Nanobody variants against a Leuconostoc thioredoxin family protein

Target, a thioredoxin family protein from Leuconostoc: MGGLFLIVLGTIIGGKIYYYTRINGYPDTANFSQRIHSLKLEDSSRKTILVFHKPGCPDCLAARSTIKSELRRNSNKVQGVVINTNNPKSKQYLAEYGVTKVPTIIYLQGDQVVDSTTSINNKEIKRVMRGNS

Starting nanobody (VHH), numbered sequentially along the chain: DVQLVESGGGLVQAGGSLRLSCAASGFTFSDYGVYWGRQAPGKGREWVSGITPDSKYTAYASSVKGRFTISRDNAKNTLYLQMNNLKPEDTALYYCARGRSITKKGGRYWGQGTQVTVSS

Computed backbone of the complex, before any changes:
């Protein structure tokens, strides 16, 4: 009984670790709707990166480490908003930003799109996320 | 130049239906997400419904879900809103808006709107 309990618990914990490290692994922004809404109300100089992704998407997995690294690199200068497209609330913003493919990275200044990419090439991802033209 | 022209508004009794149209010109309609918003007298703009460029995803404000249906015809450069079971609180100026594109730079554009008035 105790041995079976430990095996079942270990399987559940292992399954959750596998999901959050292999399937998703993105730092999803829980309040992304509020963050995006505030862009319309805040000054035009604020810099924001939107990242649209879907858990289980091979391209999203391929780009994940670079995207996460770039979000951390500039976290005090650029607001990162990570949008999991499995969240039903994301569909409004897929329409708003014309997103039809993941991953999609959008660099905003205020409410204005400055640059974007759907590439999984690391150089292109870095170019967009750093605001380089 | 970008133009969005709404039509199909009018006066209708509660419980009735209307179909709004939005004719788009001056840009490649199929590259953009598009949406409907509304503004009731003395209130701010409310987002109502949106649709992706490929029509794969639609979204609705909770106040209209199940009663309104958004659609688009990219061959005709037209956005639609079918409004059923209309209520007096749906009374507003309805406008369509072009969202943003991931392939083109540029701001949002929105039309002048079409008035919908729902009598009780």
């Amino acid at each position: 009984m105790g041995g079976l309990f430990l095996i079942v618990l270990g399987t559940i914990i292992g399954g959750k670790i596998y999901y959050y490290t292999r399937i998703n692994g993105y730092p999803d922004t829980a309040n992304f709707s509020q963050r995006i809404h505030s862009l319309k109300l805040e000054d035009s100089s604020r810099k924001t990166i939107l990242v649209f992704h879907k858990p289980g998407c091979p391209d999203c997995l391929a780009a994940r480490s670079t995207i996460k690294s770039e979000l951390r690199r500039n976290s005090n200068k650029v607001q990162g908003v990570v949008i999991n497209t499995n969240n039903p609330k994301s569909k409004q913003y897929l329409a708003e930003y014309g997103v039809t493919k993941v991953p999609t990275i959008i660099y905003l200044q205020g409410d204005q799109v400055v640059d974007s990419t759907t590439s999984i090439n690391n150089k292109e991802i870095k170019r967009v996320m750093r605001g380089n033209s | 130049d970008v133009q969005l022209v709404e039509s199909g508004g009018g006066l209708v009794q509660a419980g009735g239906s209307l179909r709004l149209s939005c004719a788009a010109s001056g840009f490649t309609f199929s590259d953009y997400g598009v949406y409907w918003g509304r503004q009731a007298p003395g209130k701010g703009r409310e987002w109502v419904s949106g649709i992706t460029p490929d029509s794969k995803y639609t979204a609705y404000a909770s106040s209209v879900k199940g009663r309104f249906t958004i659609s688009r015809d990219n061959a005709k450069n037209t956005l639609y809103l079918q409004m059923n079971n209309l209520k007096p609180e749906d009374t507003a100026l309805y406008y369509c808006a072009r969202g943003r594109s991931i392939t083109k730079k540029g701001g949002r554009y929105w039309g002048q709107g079409t008035q919908v008035t729902v009598s009780s």

All structures and outcomes were computed predictions, and none was measured in the laboratory.

(1) T52M replaced Thr52 in the binder's CDR2, which rested against target helix residues Leu94 and Ala95. According to the prediction, the change made the binder much worse at holding the target. The mutant could not be placed reliably, possibly because methionine was too long for the space beside the helix. The starting design was retained.

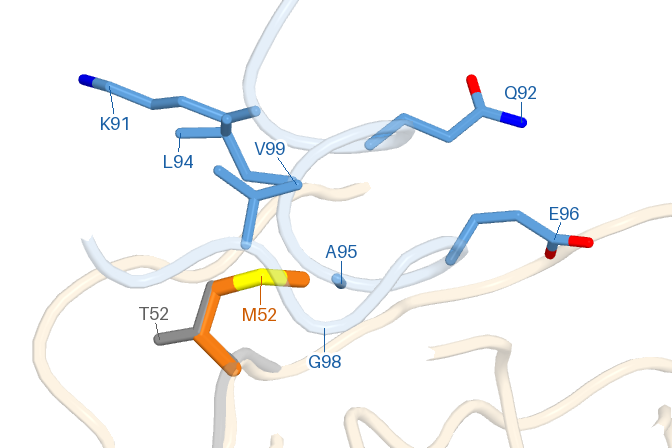
T52M laid onto the earlier design's pose, with the old side chain in gray, the new one in orange and target residues, including Leu94 and Ala95, in blue. In every panel, a dashed line is a polar contact in that particular model; the text follows the consensus of the predictions, so the two can differ.

(2) K105L altered Lys105 in CDR3, which only grazed target Val114. With this change, affinity for the target was expected to decrease sharply. No dependable binding arrangement emerged, and the original contact was too slight to explain so large a loss.

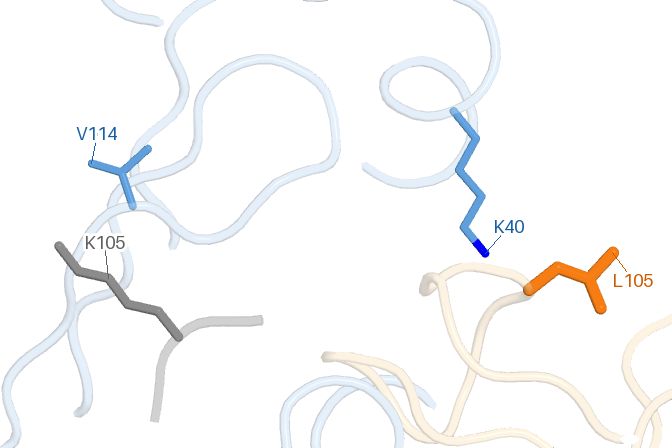
K105L laid onto the earlier design's pose, with target Lys40 and Val114.

(3) G50L added a side chain at Gly50 in CDR2, which lay just within reach of target Ala95. The likely effect was much weaker predicted binding. The mutant's position on the target was uncertain, and leucine may have prevented this part of the binder from approaching the helix closely.

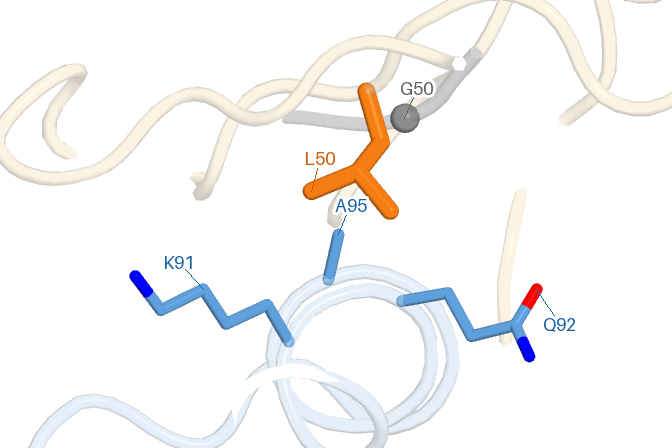
G50L with target Lys91, Gln92 and Ala95.

(4) S101I replaced Ser101 in CDR3, which made marginal contact with target Tyr97. Following the change, the modelled complex was far less stable. New contacts could not be assigned, but a bulky, β-branched side chain may have disturbed the conformation of the loop.

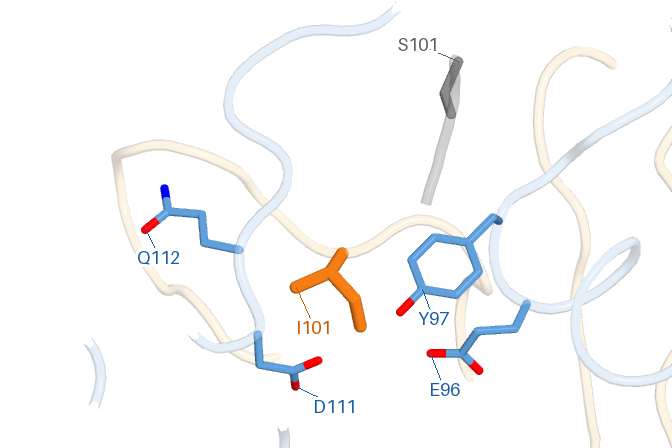
S101I superimposed on the earlier design's pose, with target Glu96, Tyr97, Asp111 and Gln112.

(5) G50R put a long, positively charged side chain on the CDR2 glycine that skimmed target Ala95. The prediction indicated a binder much worse at holding the target. As with leucine, no reliable complex was obtained. The similar response to a hydrophobic and a charged residue suggested a shortage of room.

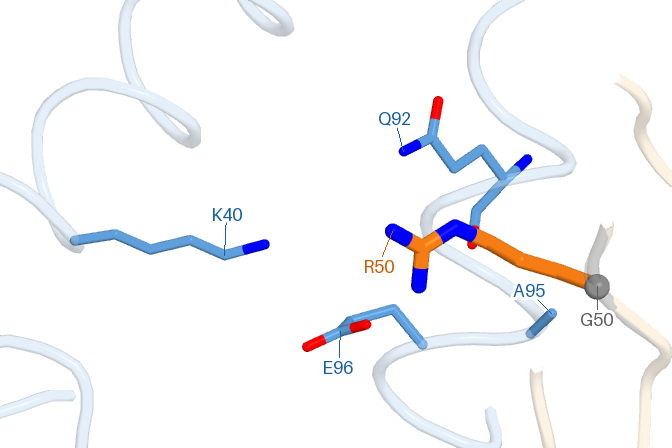
G50R laid onto the earlier design's pose, with target Lys40, Gln92, Ala95 and Glu96.

(6) K105M exchanged binder Lys105, at the fringe of target Val114, for an uncharged residue of similar length. Predicted affinity decreased steeply, and the binding geometry was left unresolved. Leucine and methionine both removed the positive charge, so charge or polarity may have mattered here, although the contacts did not show why.

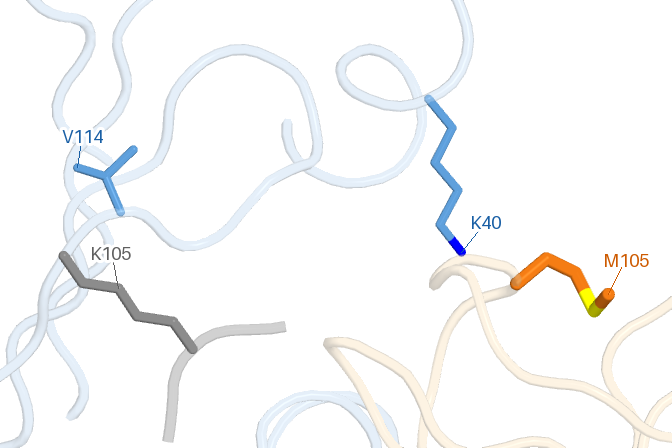
K105M superimposed on the earlier design's pose, with target Lys40 and Val114.

(7) Y57R replaced Tyr57 in CDR2, which lay against target Lys91 and Leu94. The expected effect was weaker binding. Arginine's contacts could not be established, but its flexible, charged chain was plausibly a poor substitute for an aromatic ring on this part of the helix. The starting design remained the best design so far.

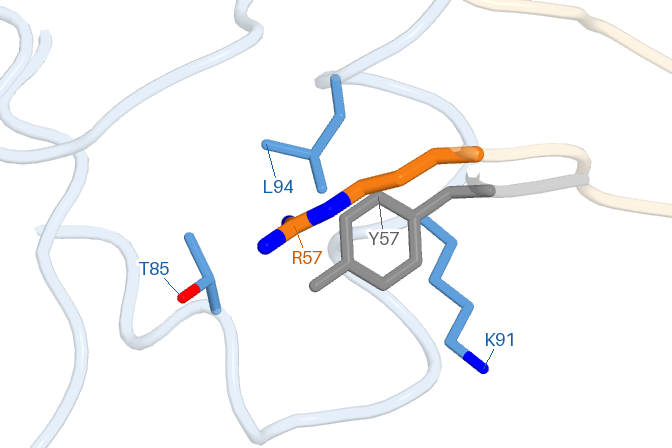
Y57R with target Thr85, Lys91 and Leu94.

(8) R108K altered Arg108 in CDR3, which formed salt bridges with target Glu96 and Asp111 and sat near the like charge of target Lys40. After the change, the complex was predicted to be about equally stable. Lys108 stayed near Lys40 and bridged only to Asp111. Binder Arg100 also lost its bridge to Glu96, while binder Ile102 gained contact with target Thr104. The bridges to Glu96 thus appeared dispensable, but the change was not carried forward.

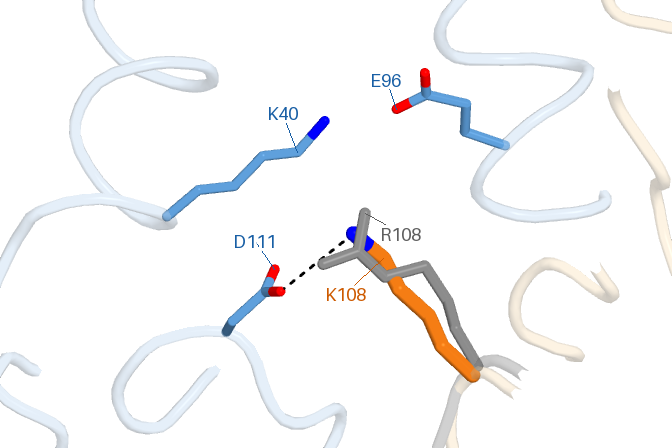
R108K with target Lys40, Glu96 and Asp111.

(9) I102L replaced Ile102 in CDR3, which touched target strand residue Ile106 and made a backbone hydrogen bond to target Ser116. According to the prediction, the binder became better at holding the target. Leu102 kept both interactions and also packed against Ser116, although binder Tyr57 lost contact with target Lys91 and binder Arg100 lost its bridge to target Glu96. Moving the branch point outward may have fitted the hydrophobic side chain more closely to the strands. This mutant became the best design so far.

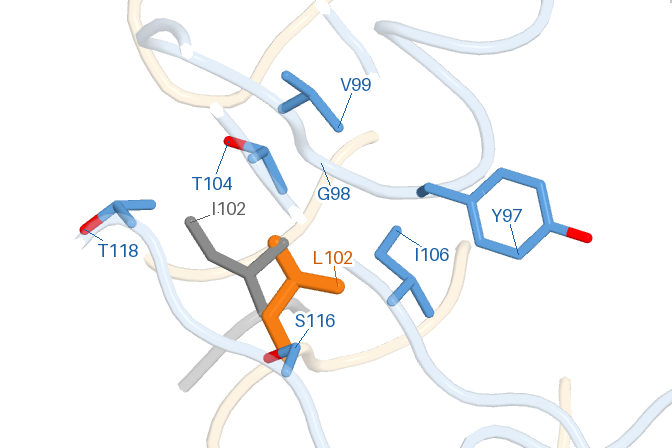
I102L with target residues including Tyr97, Thr104, Ile106 and Ser116.

(10) Y57L, made in the I102L design, removed the CDR2 ring that still leaned on target Leu94. Affinity was expected to fall greatly as a result. The mutant had no well-defined placement. Together with the arginine result, this suggested that the site favored tyrosine's broad, flat shape, and that hydrophobicity alone was insufficient.

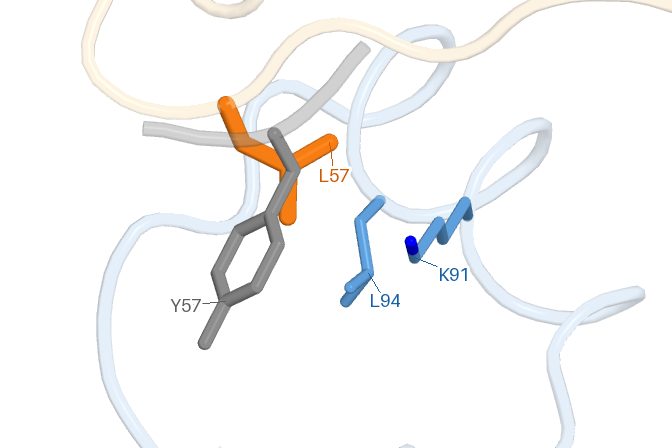
Y57L with target Lys91 and Leu94.

(11) T58D introduced a negative charge at Thr58 in CDR2, which only brushed target Lys91. Predicted binding was neither appreciably stronger nor weaker. Asp58 was just as peripheral and formed no salt bridge with the lysine, which probably accounted for the indifference. The change was not kept.

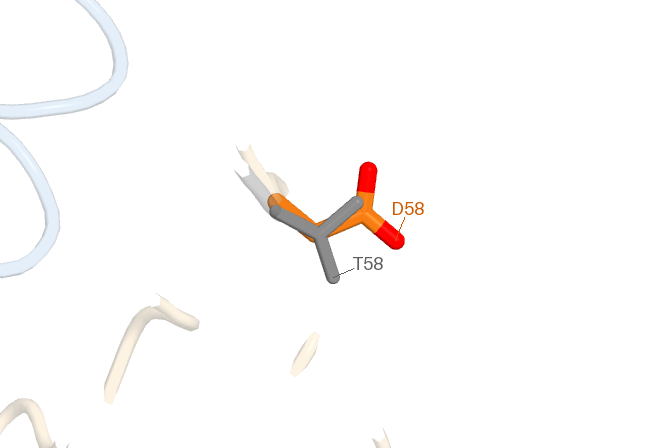
T58D, with no target residue close enough to be drawn.

(12) G50D placed a short acidic side chain at binder Gly50, which bordered target Ala95. Following the change, the computed complex was much less stable and had no trustworthy geometry. Hydrophobic, basic and acidic replacements had now behaved alike, consistent with a need for glycine's small size or backbone freedom.

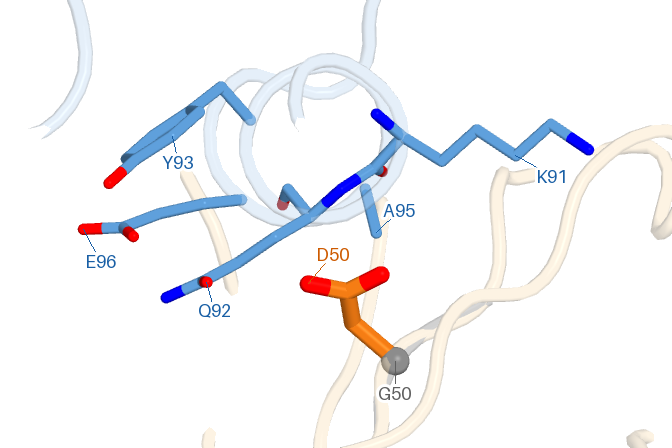
G50D laid onto the earlier design's pose, with target residues including Gln92, Ala95 and Glu96.

(13) D54L replaced Asp54 in CDR2, which sat against target loop residue Thr100. The mutant was predicted to be much worse at holding the target, and its contacts could not be determined. Aspartate often stabilizes tight turns, so leucine may have cost CDR2 its shape as well as a polar partner for the threonine.

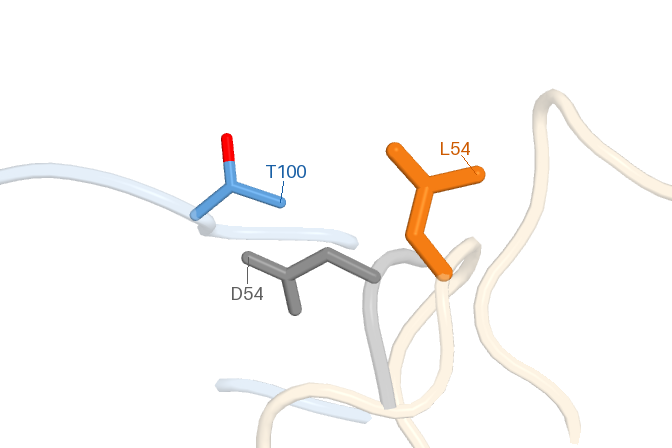
D54L with target Thr100.

(14) I51G removed the side chain of Ile51 in CDR2, a residue that scarcely reached target Ala95. With this change, computed affinity decreased greatly. No credible complex was obtained. The minor target contact did not explain the loss, and the isoleucine more plausibly supported the binder's own fold beneath CDR2.

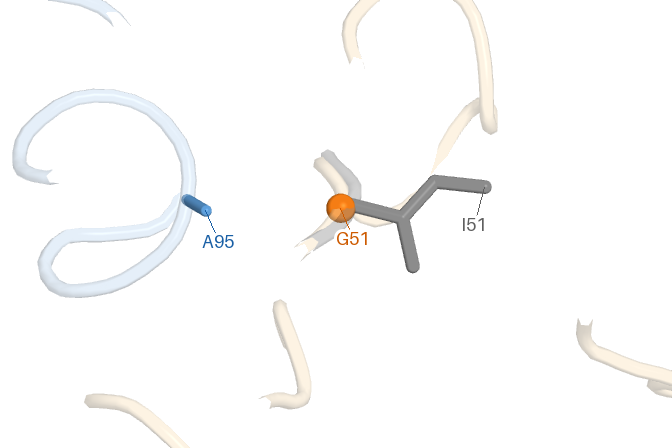
I51G with target Ala95.

(15) R100Y altered Arg100 in CDR3, which packed against target Tyr97 and Val113 and shared a backbone-to-backbone hydrogen bond with target Glu96. It also engaged target Asp111 through a salt bridge and a hydrogen bond to that residue's backbone. The predicted effect was stronger binding. Tyr100 preserved the hydrogen bonds and packing, and lay against Asp111 in place of the salt bridge. A rigid ring may have suited this partly hydrophobic patch better than a flexible cation. R100Y/I102L became the best design so far.

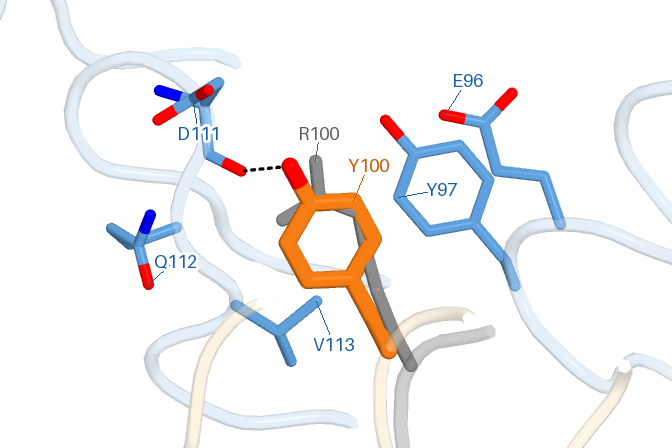
R100Y with target Glu96, Tyr97, Asp111, Gln112 and Val113.

(16) T52I, made in R100Y/I102L, replaced the CDR2 threonine adjoining target Leu94 and Ala95 with a larger β-branched residue. The resulting complex was predicted to be far less stable, and the binder's orientation was uncertain. As with methionine, either added bulk or loss of the hydroxyl could have been responsible.

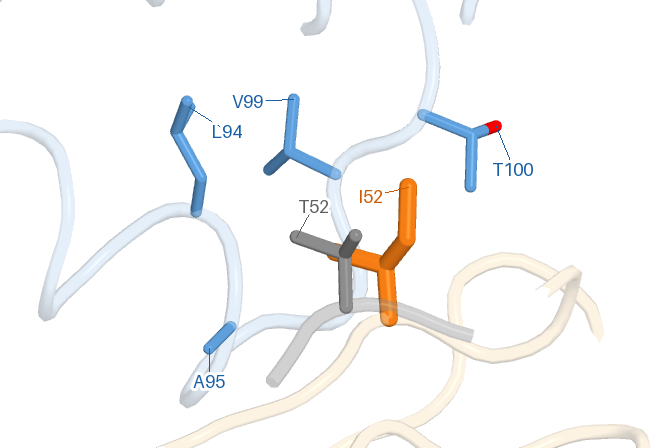
T52I with target Leu94, Ala95, Val99 and Thr100.

(17) S101P replaced Ser101 in CDR3, which by this stage lightly touched target Val113. According to the prediction, the change made the binder much better at holding the target. Pro101 itself remained marginal, but contacts shifted elsewhere. Binder Trp47 gained a hydrogen bond to target Glu96, binder Tyr100 packed against the same glutamate, and binder Lys105 settled onto target Val114. The binder lost Thr52 packing with target Ala95, the Tyr100 bond to the backbone of target Asp111, and the Arg108 bridge to Glu96. Proline probably acted indirectly, by restraining CDR3 in a favorable conformation. The change was carried forward.

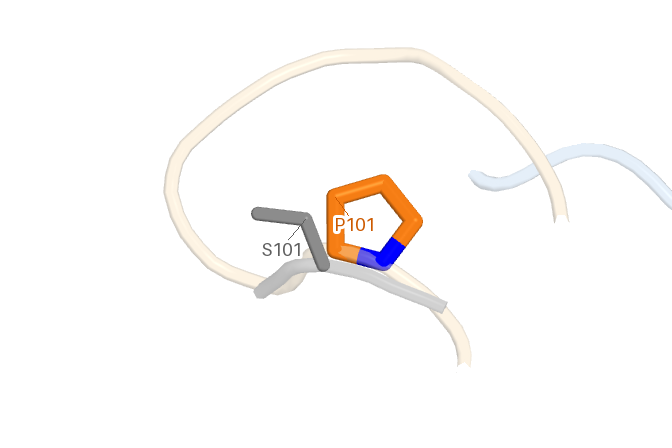
S101P, with no target residue near enough to be shown.

(18) T52I was repeated in the design containing Pro101, where binder Thr52 packed only against target Leu94. Affinity was expected to decrease. Ile52 reached target Leu94, Ala95 and Thr100, but binder Asp54 lost contact with Thr100 and binder Ala59 with target Gln92. The larger side chain seemed to gain its contacts by displacing its neighbors, and threonine was retained.

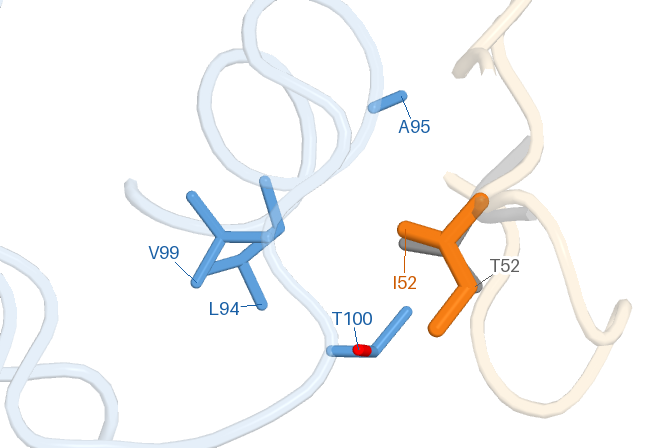
T52I shown among target Leu94, Ala95, Val99 and Thr100.

The best design overall was R100Y/S101P/I102L, which had a confidently modelled interface and far better predicted binding than the starting design.

Final sequence: DVQLVESGGGLVQAGGSLRLSCAASGFTFSDYGVYWGRQAPGKGREWVSGITPDSKYTAYASSVKGRFTISRDNAKNTLYLQMNNLKPEDTALYYCARGYPLTKKGGRYWGQGTQVTVSS

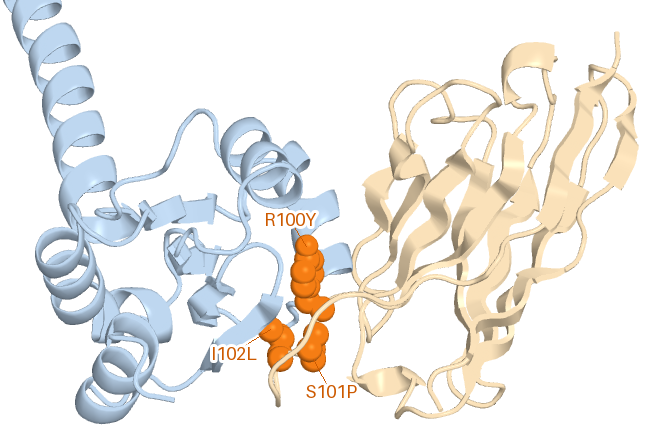
The whole final complex, with the target in pale blue, the binder in pale orange and the side chains that differ from the start as orange spheres.

The predictions favored a binder whose CDR3 carried an aromatic ring, a proline and a leucine in succession. Tyr100 covered target Glu96, Tyr97, Asp111 and Val113, Pro101 presumably set the loop's shape, and Leu102 met target Tyr97 and Ile106. Backbone hydrogen bonds tied binder residues 100, 102, 106 and 107 to target Glu96, Ser116, Val113 and Gln112, respectively. Lysine was preferred at binder position 105, beside target Val114, while either arginine or lysine at 108 supplied a salt bridge to target Asp111.

Along the target helix and adjoining loop, the predictions favored keeping the binder's Gly50, Ile51, small polar Thr52 and Asp54, and aromatic Tyr57. Binder Tyr35, Trp47, Pro53 and Ala59 also made contact there but were not varied, and position 58 tolerated aspartate. The changes to avoid were added side chains at 50, removal of the side chain at 51, leucine or arginine at 57, isoleucine at 101, and hydrophobic replacements at 52, 54 and 105.